Scientist: The target is a bacterial YqcC-like domain-containing protein.

Its sequence is: MSGNTRSEKDKQVLAKLAEIEAEMKRIEFWTDDPVKSEVTNFMDAPSFEWWLQCVFLPNARKAARKGEYPEKSQVGLLALRQYDYHTYVEEAQQLLMLLNQFDQLVENS

The starting minibinder is: SSELEKAADEAEEKLNKGELTLKESKEYIKAFMKLVKKKIKELPEEERELYEALLGLLKVKQKMENLTEDQMRFIINMVKQVIAQ

All structures and effects on binding here are computed, not measured. What does L50→G, in the binder's third helix, do?

Colleague: It is predicted to diminish binding. Leucine rests against the target's L77 and R81, whereas glycine only grazes L80 and R81, and binder Q85 also loses touch with target L77. Removing the side chain probably leaves a gap, and glycine may loosen the helix too. The starting design stays.

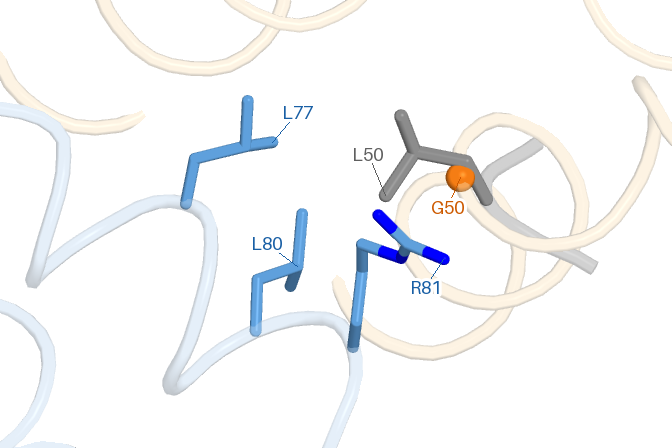
The binder's L50→G change, with the old side chain in gray, the new residue in orange and target L77, L80 and R81 in blue. Only one of the repeated predictions is pictured each time, with dashes for its possible hydrogen bonds; the description keeps to bonds found in a majority of the models.

Scientist: What about A53→I, a turn along that helix?

Colleague: Predicted binding falls sharply, so alanine stays. It sits against target L80 and D84, and isoleucine reaches R81 and Y85 as well. Elsewhere, binder Q81 gains a hydrogen bond to target D103, but binder L57 and M78 lose contact with target L80 and L77, respectively. The bulkier, branched side chain may wedge the neighboring hydrophobic packing apart.

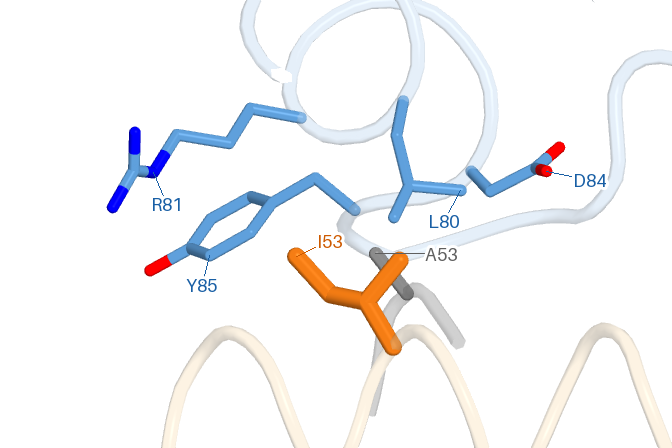
A53→I beside target L80, R81, D84 and Y85.

Scientist: And M64→Q, in a binder loop?

Colleague: That is predicted to boost binding, and it becomes the best design so far. Neither residue makes lasting contact with the target. Elsewhere, binder E52 and A53 now meet target Y85, and binder Q81 hydrogen-bonds to the backbone of target S73. The effect seems indirect, and the contacts don't show how a more polar loop produces it.

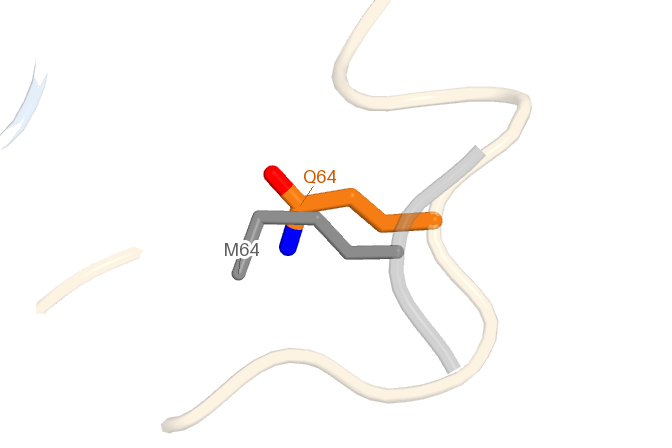
M64→Q, with no target residue near enough to draw.

Scientist: Keeping Q64, what happens with V60→R in the third helix and Q81→A in the fourth?

Colleague: Together they boost predicted binding, and both carry forward. Arginine retains valine's contact with target Y88, and its long, positive side chain adds a salt bridge to target D84. Alanine still touches target L77 but gives up glutamine's hydrogen bonds to N100 and the S73 backbone. Binder Q85 also leaves target L77. The new charge pair may outweigh those losses, though neither change can be credited separately.

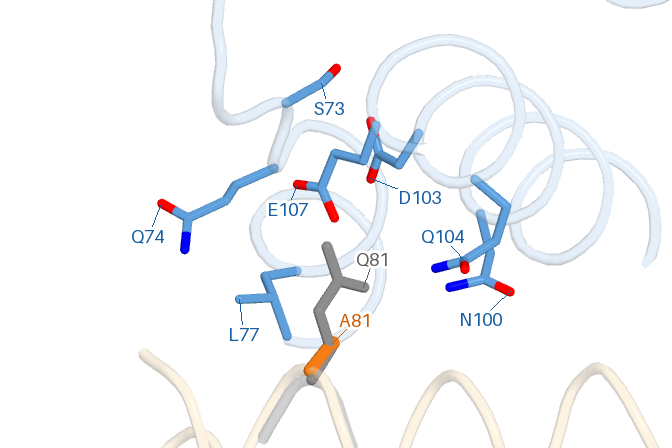
Q81→A among target residues including S73, L77, N100 and Q104.

Scientist: How does E49→Q, in the third helix, compare with that design?

Colleague: Binding is predicted to stay about the same, so E49 remains. Glutamate forms a salt bridge with target R81 and lies against Y85. Glutamine, similar in shape but neutral, hydrogen-bonds to R81 and still meets Y85. That suggests the charge itself adds little.

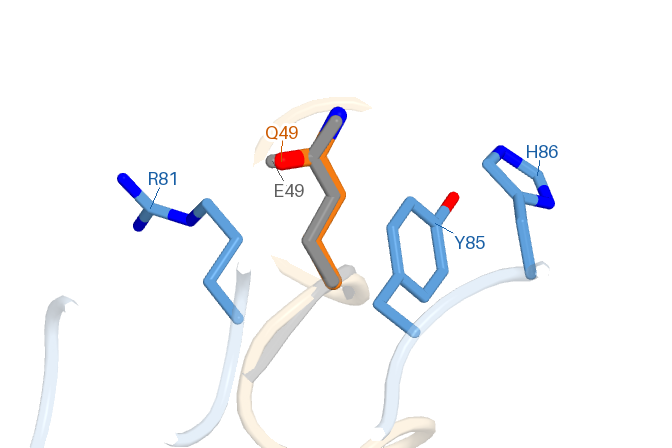
E49→Q near target R81, Y85 and H86.

Scientist: Suppose a variant combines A53→P in the third helix with A81→D in the fourth.

Colleague: It is predicted to diminish binding greatly, and neither change is kept. Proline retains target L80 and Y85 but trades D84 for R81, and it lacks the backbone hydrogen that helps hold a helix together. In place of alanine's contact with target L77, aspartate hydrogen-bonds to N100 and Q104 and has a backbone hydrogen bond with K72, but it lies near the target's negative D103 and E107. Contacts shift at binder E49 and Y51 too. Helix distortion, charge repulsion or both could be responsible.

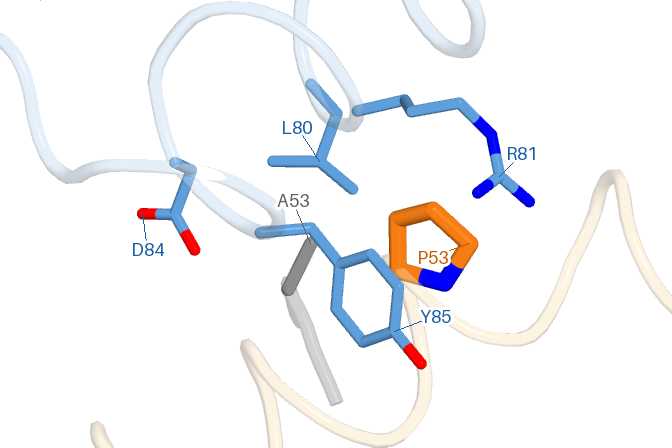
A53→P with target L80, R81, D84 and Y85.

Scientist: What does N77→L do in the binder's fourth helix?

Colleague: It causes a large drop in predicted binding, so asparagine stays. Both residues lie against target Q104, and the contacts don't explain the difference. Possibly an amide suits that polar neighbor better than a hydrocarbon does.

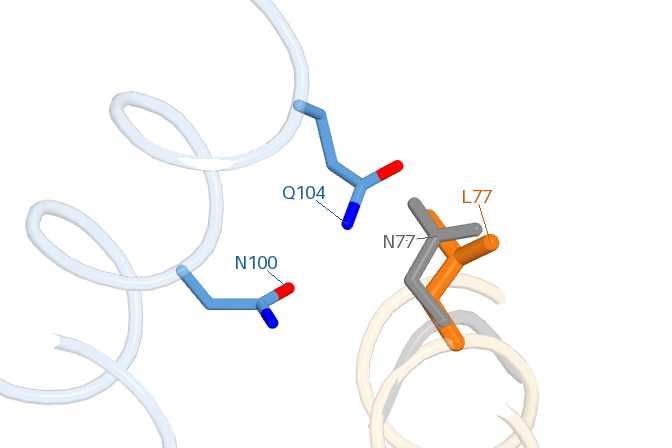
N77→L next to target N100 and Q104.

Scientist: And F74→A, on the same helix?

Colleague: Binding is predicted to be much diminished, and F74 is retained. Its ring lies across target L96, M97 and N100, while the alanine variant cannot be placed reliably on the target. I infer that the ring is an anchor, covering a partly hydrophobic patch that a methyl group cannot span.

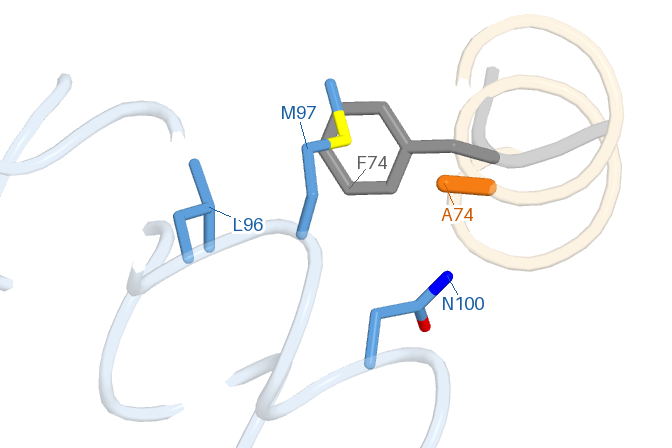
F74→A with target L96, M97 and N100.

Scientist: What about A81→S, farther along that helix?

Colleague: Predicted binding is essentially unchanged, and alanine stays. Serine touches target L77 just as alanine does, so the site seems to tolerate a small, neutral side chain with or without a hydroxyl.

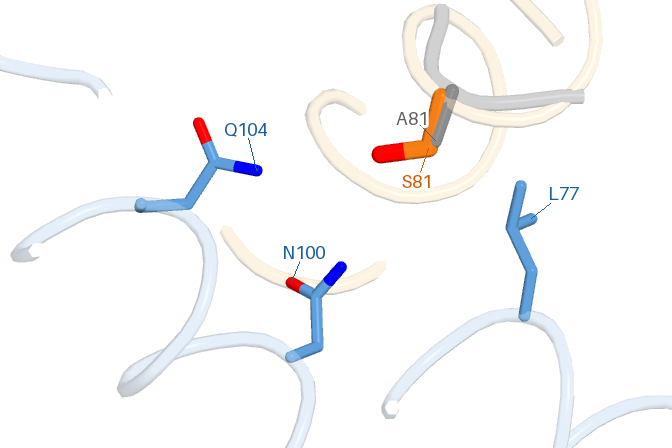
A81→S beside target L77, N100 and Q104.

Scientist: How do R60→K in the third helix and V82→I in the fourth fare together?

Colleague: They sharply diminish predicted binding, so both are dropped. Lysine keeps the salt bridge to target D84 and adds a hydrogen bond to its backbone, but loses arginine's contact with Y88. Isoleucine presses on target L77, where valine only brushes L77 and L80. Binder E49 and M78 gain contacts, while binder A53 loses target D84. Arginine's flat end may suit the tyrosine ring better, or isoleucine's bulk may shift the helices; this variant can't separate the two.

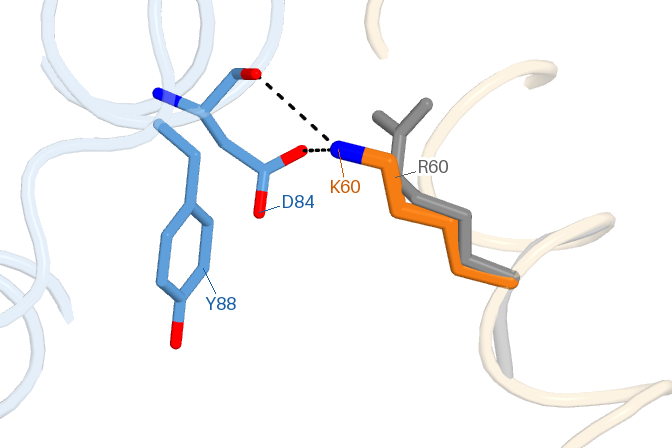
R60→K with target D84 and Y88, the old binder laid onto the new pose.

Scientist: What comes of D70→E, in the fourth helix?

Colleague: It is predicted to boost binding, making this the best design so far. Aspartate hardly reaches target M97, whereas glutamate rests against it and hydrogen-bonds to target Q101. The charge is the same, so the gain probably comes from the reach of one extra methylene group.

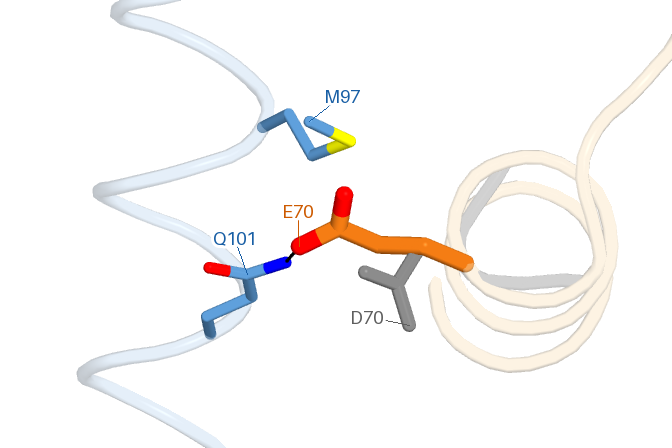
D70→E alongside target M97 and Q101.

Scientist: With E70 in place, what does E49→W do in the third helix?

Colleague: Modelled binding drops steeply, so E49 stays. Tryptophan still meets target R81 and Y85, without the salt bridge. Binder L50 loses target L77 and binder A53 loses target D84, although binder Q85 regains L77. Since neutral glutamine is tolerated here, a bulky ring disturbing its neighbors is a likelier cause than the lost charge.

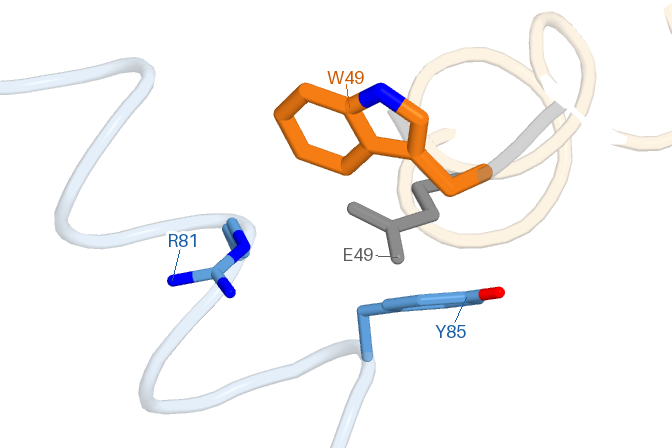
E49→W with target R81 and Y85.

Scientist: And L54→R, also in the third helix?

Colleague: That is predicted to diminish binding severely, and leucine is kept. It only skims target L80, and the arginine variant has no dependable bound arrangement from which to read contacts. A long, charged side chain may fit poorly beside that hydrophobic residue, or may upset the binder's own packing.

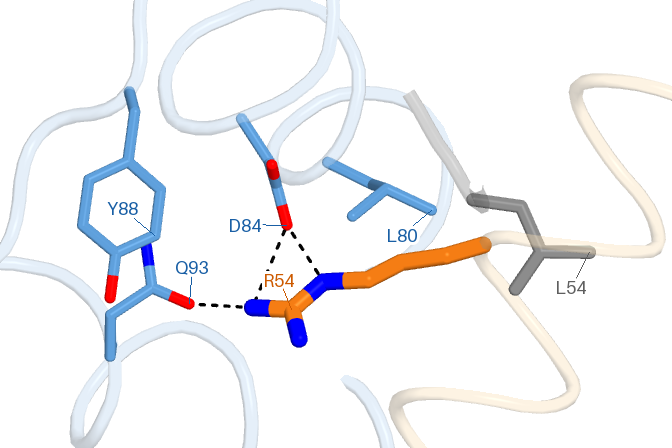
L54→R with target L80, D84, Y88 and Q93.

Scientist: What if A53→K in the third helix comes with A81→Y in the fourth?

Colleague: Far weaker binding is predicted, so both alanines remain. Binder A53 fits against target L80, D84 and Y85, and binder A81 against target L77, but the variant's placement is uncertain. Crowding is plausible, as with isoleucine at 53, though either change could be responsible.

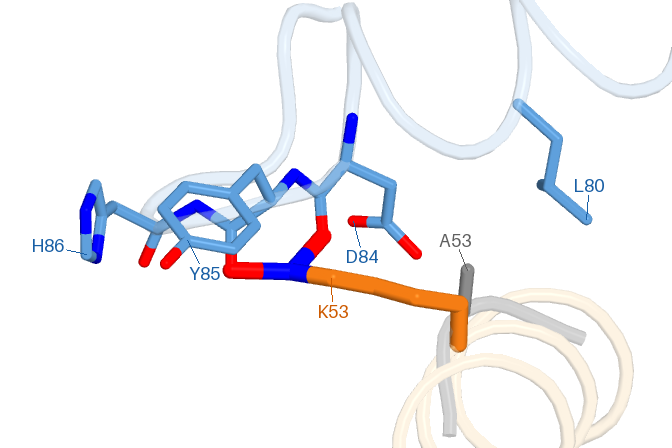
A53→K with target L80, D84, Y85 and H86.

Scientist: How about E70→W with N77→T, both in the fourth helix?

Colleague: The pair greatly diminishes predicted binding and is not adopted. Binder E70 engages target M97 and Q101, and binder N77 meets target Q104; the model gives no trustworthy position for their replacements. Tryptophan may not reproduce glutamate's hydrogen bond, and threonine branches close to the backbone, which helices tend to disfavor. Their separate effects are unknown.

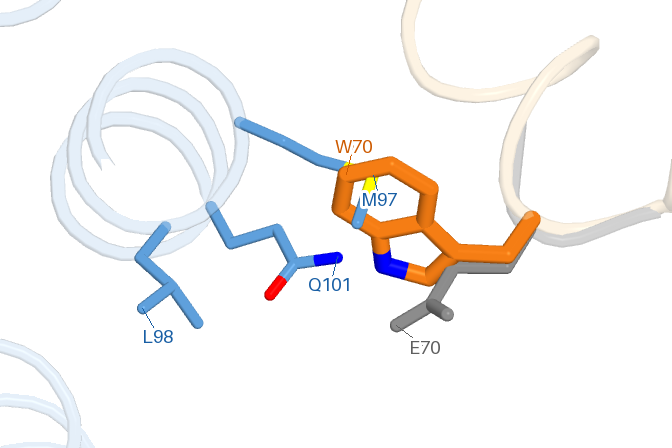
E70→W with target M97, L98 and Q101, the variant laid onto the earlier design's pose.

Scientist: And L54→Y in the third helix with F74→M in the fourth?

Colleague: Expected binding is much lower, and neither carries forward. Leucine's light touch on target L80 and phenylalanine's fit against L96, M97 and N100 give way to a complex too uncertain to interpret. Flexible methionine may replace the ring poorly, which would agree with F74→A, but tyrosine's bulk at 54 could also be at fault.

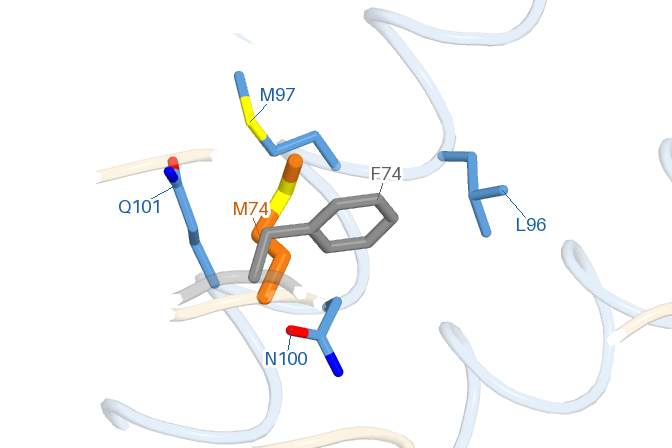
F74→M with target L96, M97, N100 and Q101, the variant laid onto the earlier design's pose.

Scientist: What does E49→A do in the third helix?

Colleague: It leaves predicted binding about level, so E49 is kept. Alanine loses the salt bridge and packing with target R81 but still touches Y85. As with glutamine, the salt bridge looks dispensable, perhaps because pairing the charges barely repays the cost of drawing them out of water.

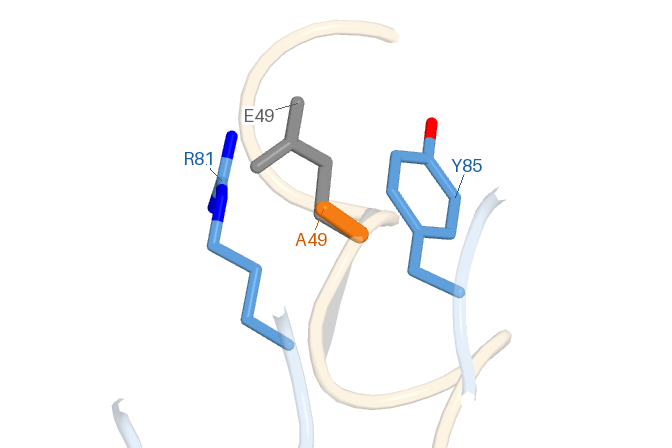
E49→A near target R81 and Y85.

Scientist: Which design is best overall?

Colleague: The one carrying V60→R, M64→Q, D70→E and Q81→A. It is predicted to bind far better than the start, and its interface is modelled with confidence.

Its sequence is: SSELEKAADEAEEKLNKGELTLKESKEYIKAFMKLVKKKIKELPEEERELYEALLGLLKRKQKQENLTEEQMRFIINMVKAVIAQ

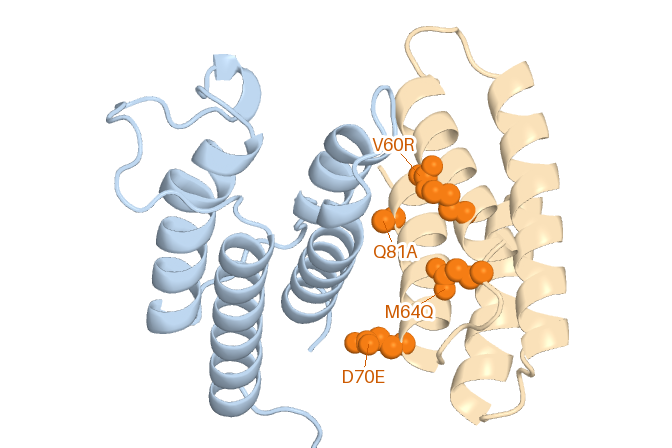
The whole final complex, with the target pale blue, the binder pale orange and side chains that differ from the start as orange spheres.

Scientist: So what does this target want from a binder?

Colleague: The predictions favor two helices with a closely fitted hydrophobic center. Binder L50, A53, L57, M78 and A81 cover target L77 and L80, while binder F74 covers target L96, M97 and N100. Single changes support a substantial hydrophobic side chain at binder position 50, a small one at 53 and a large one, such as phenylalanine, at 74. Alanine and serine serve about equally at 81.

Around that center, they favor polar side chains that reach their partners: binder E70 to target M97 and Q101, and binder N77 to target Q104. Binder R60 suits target D84 and Y88, though its benefit is seen only together with A81. Glutamine at loop position 64 seems to help indirectly, and position 49 accepts glutamate, glutamine or alanine.

They disfavor stripping the binder's side chains at 50 or 74, adding bulk at 49 or 53, and placing arginine at 54 or leucine at 77. Proline at 53 and aspartate or tyrosine at 81 are suspect too, though only from paired changes. A new contact appears most useful when it leaves the existing packing intact.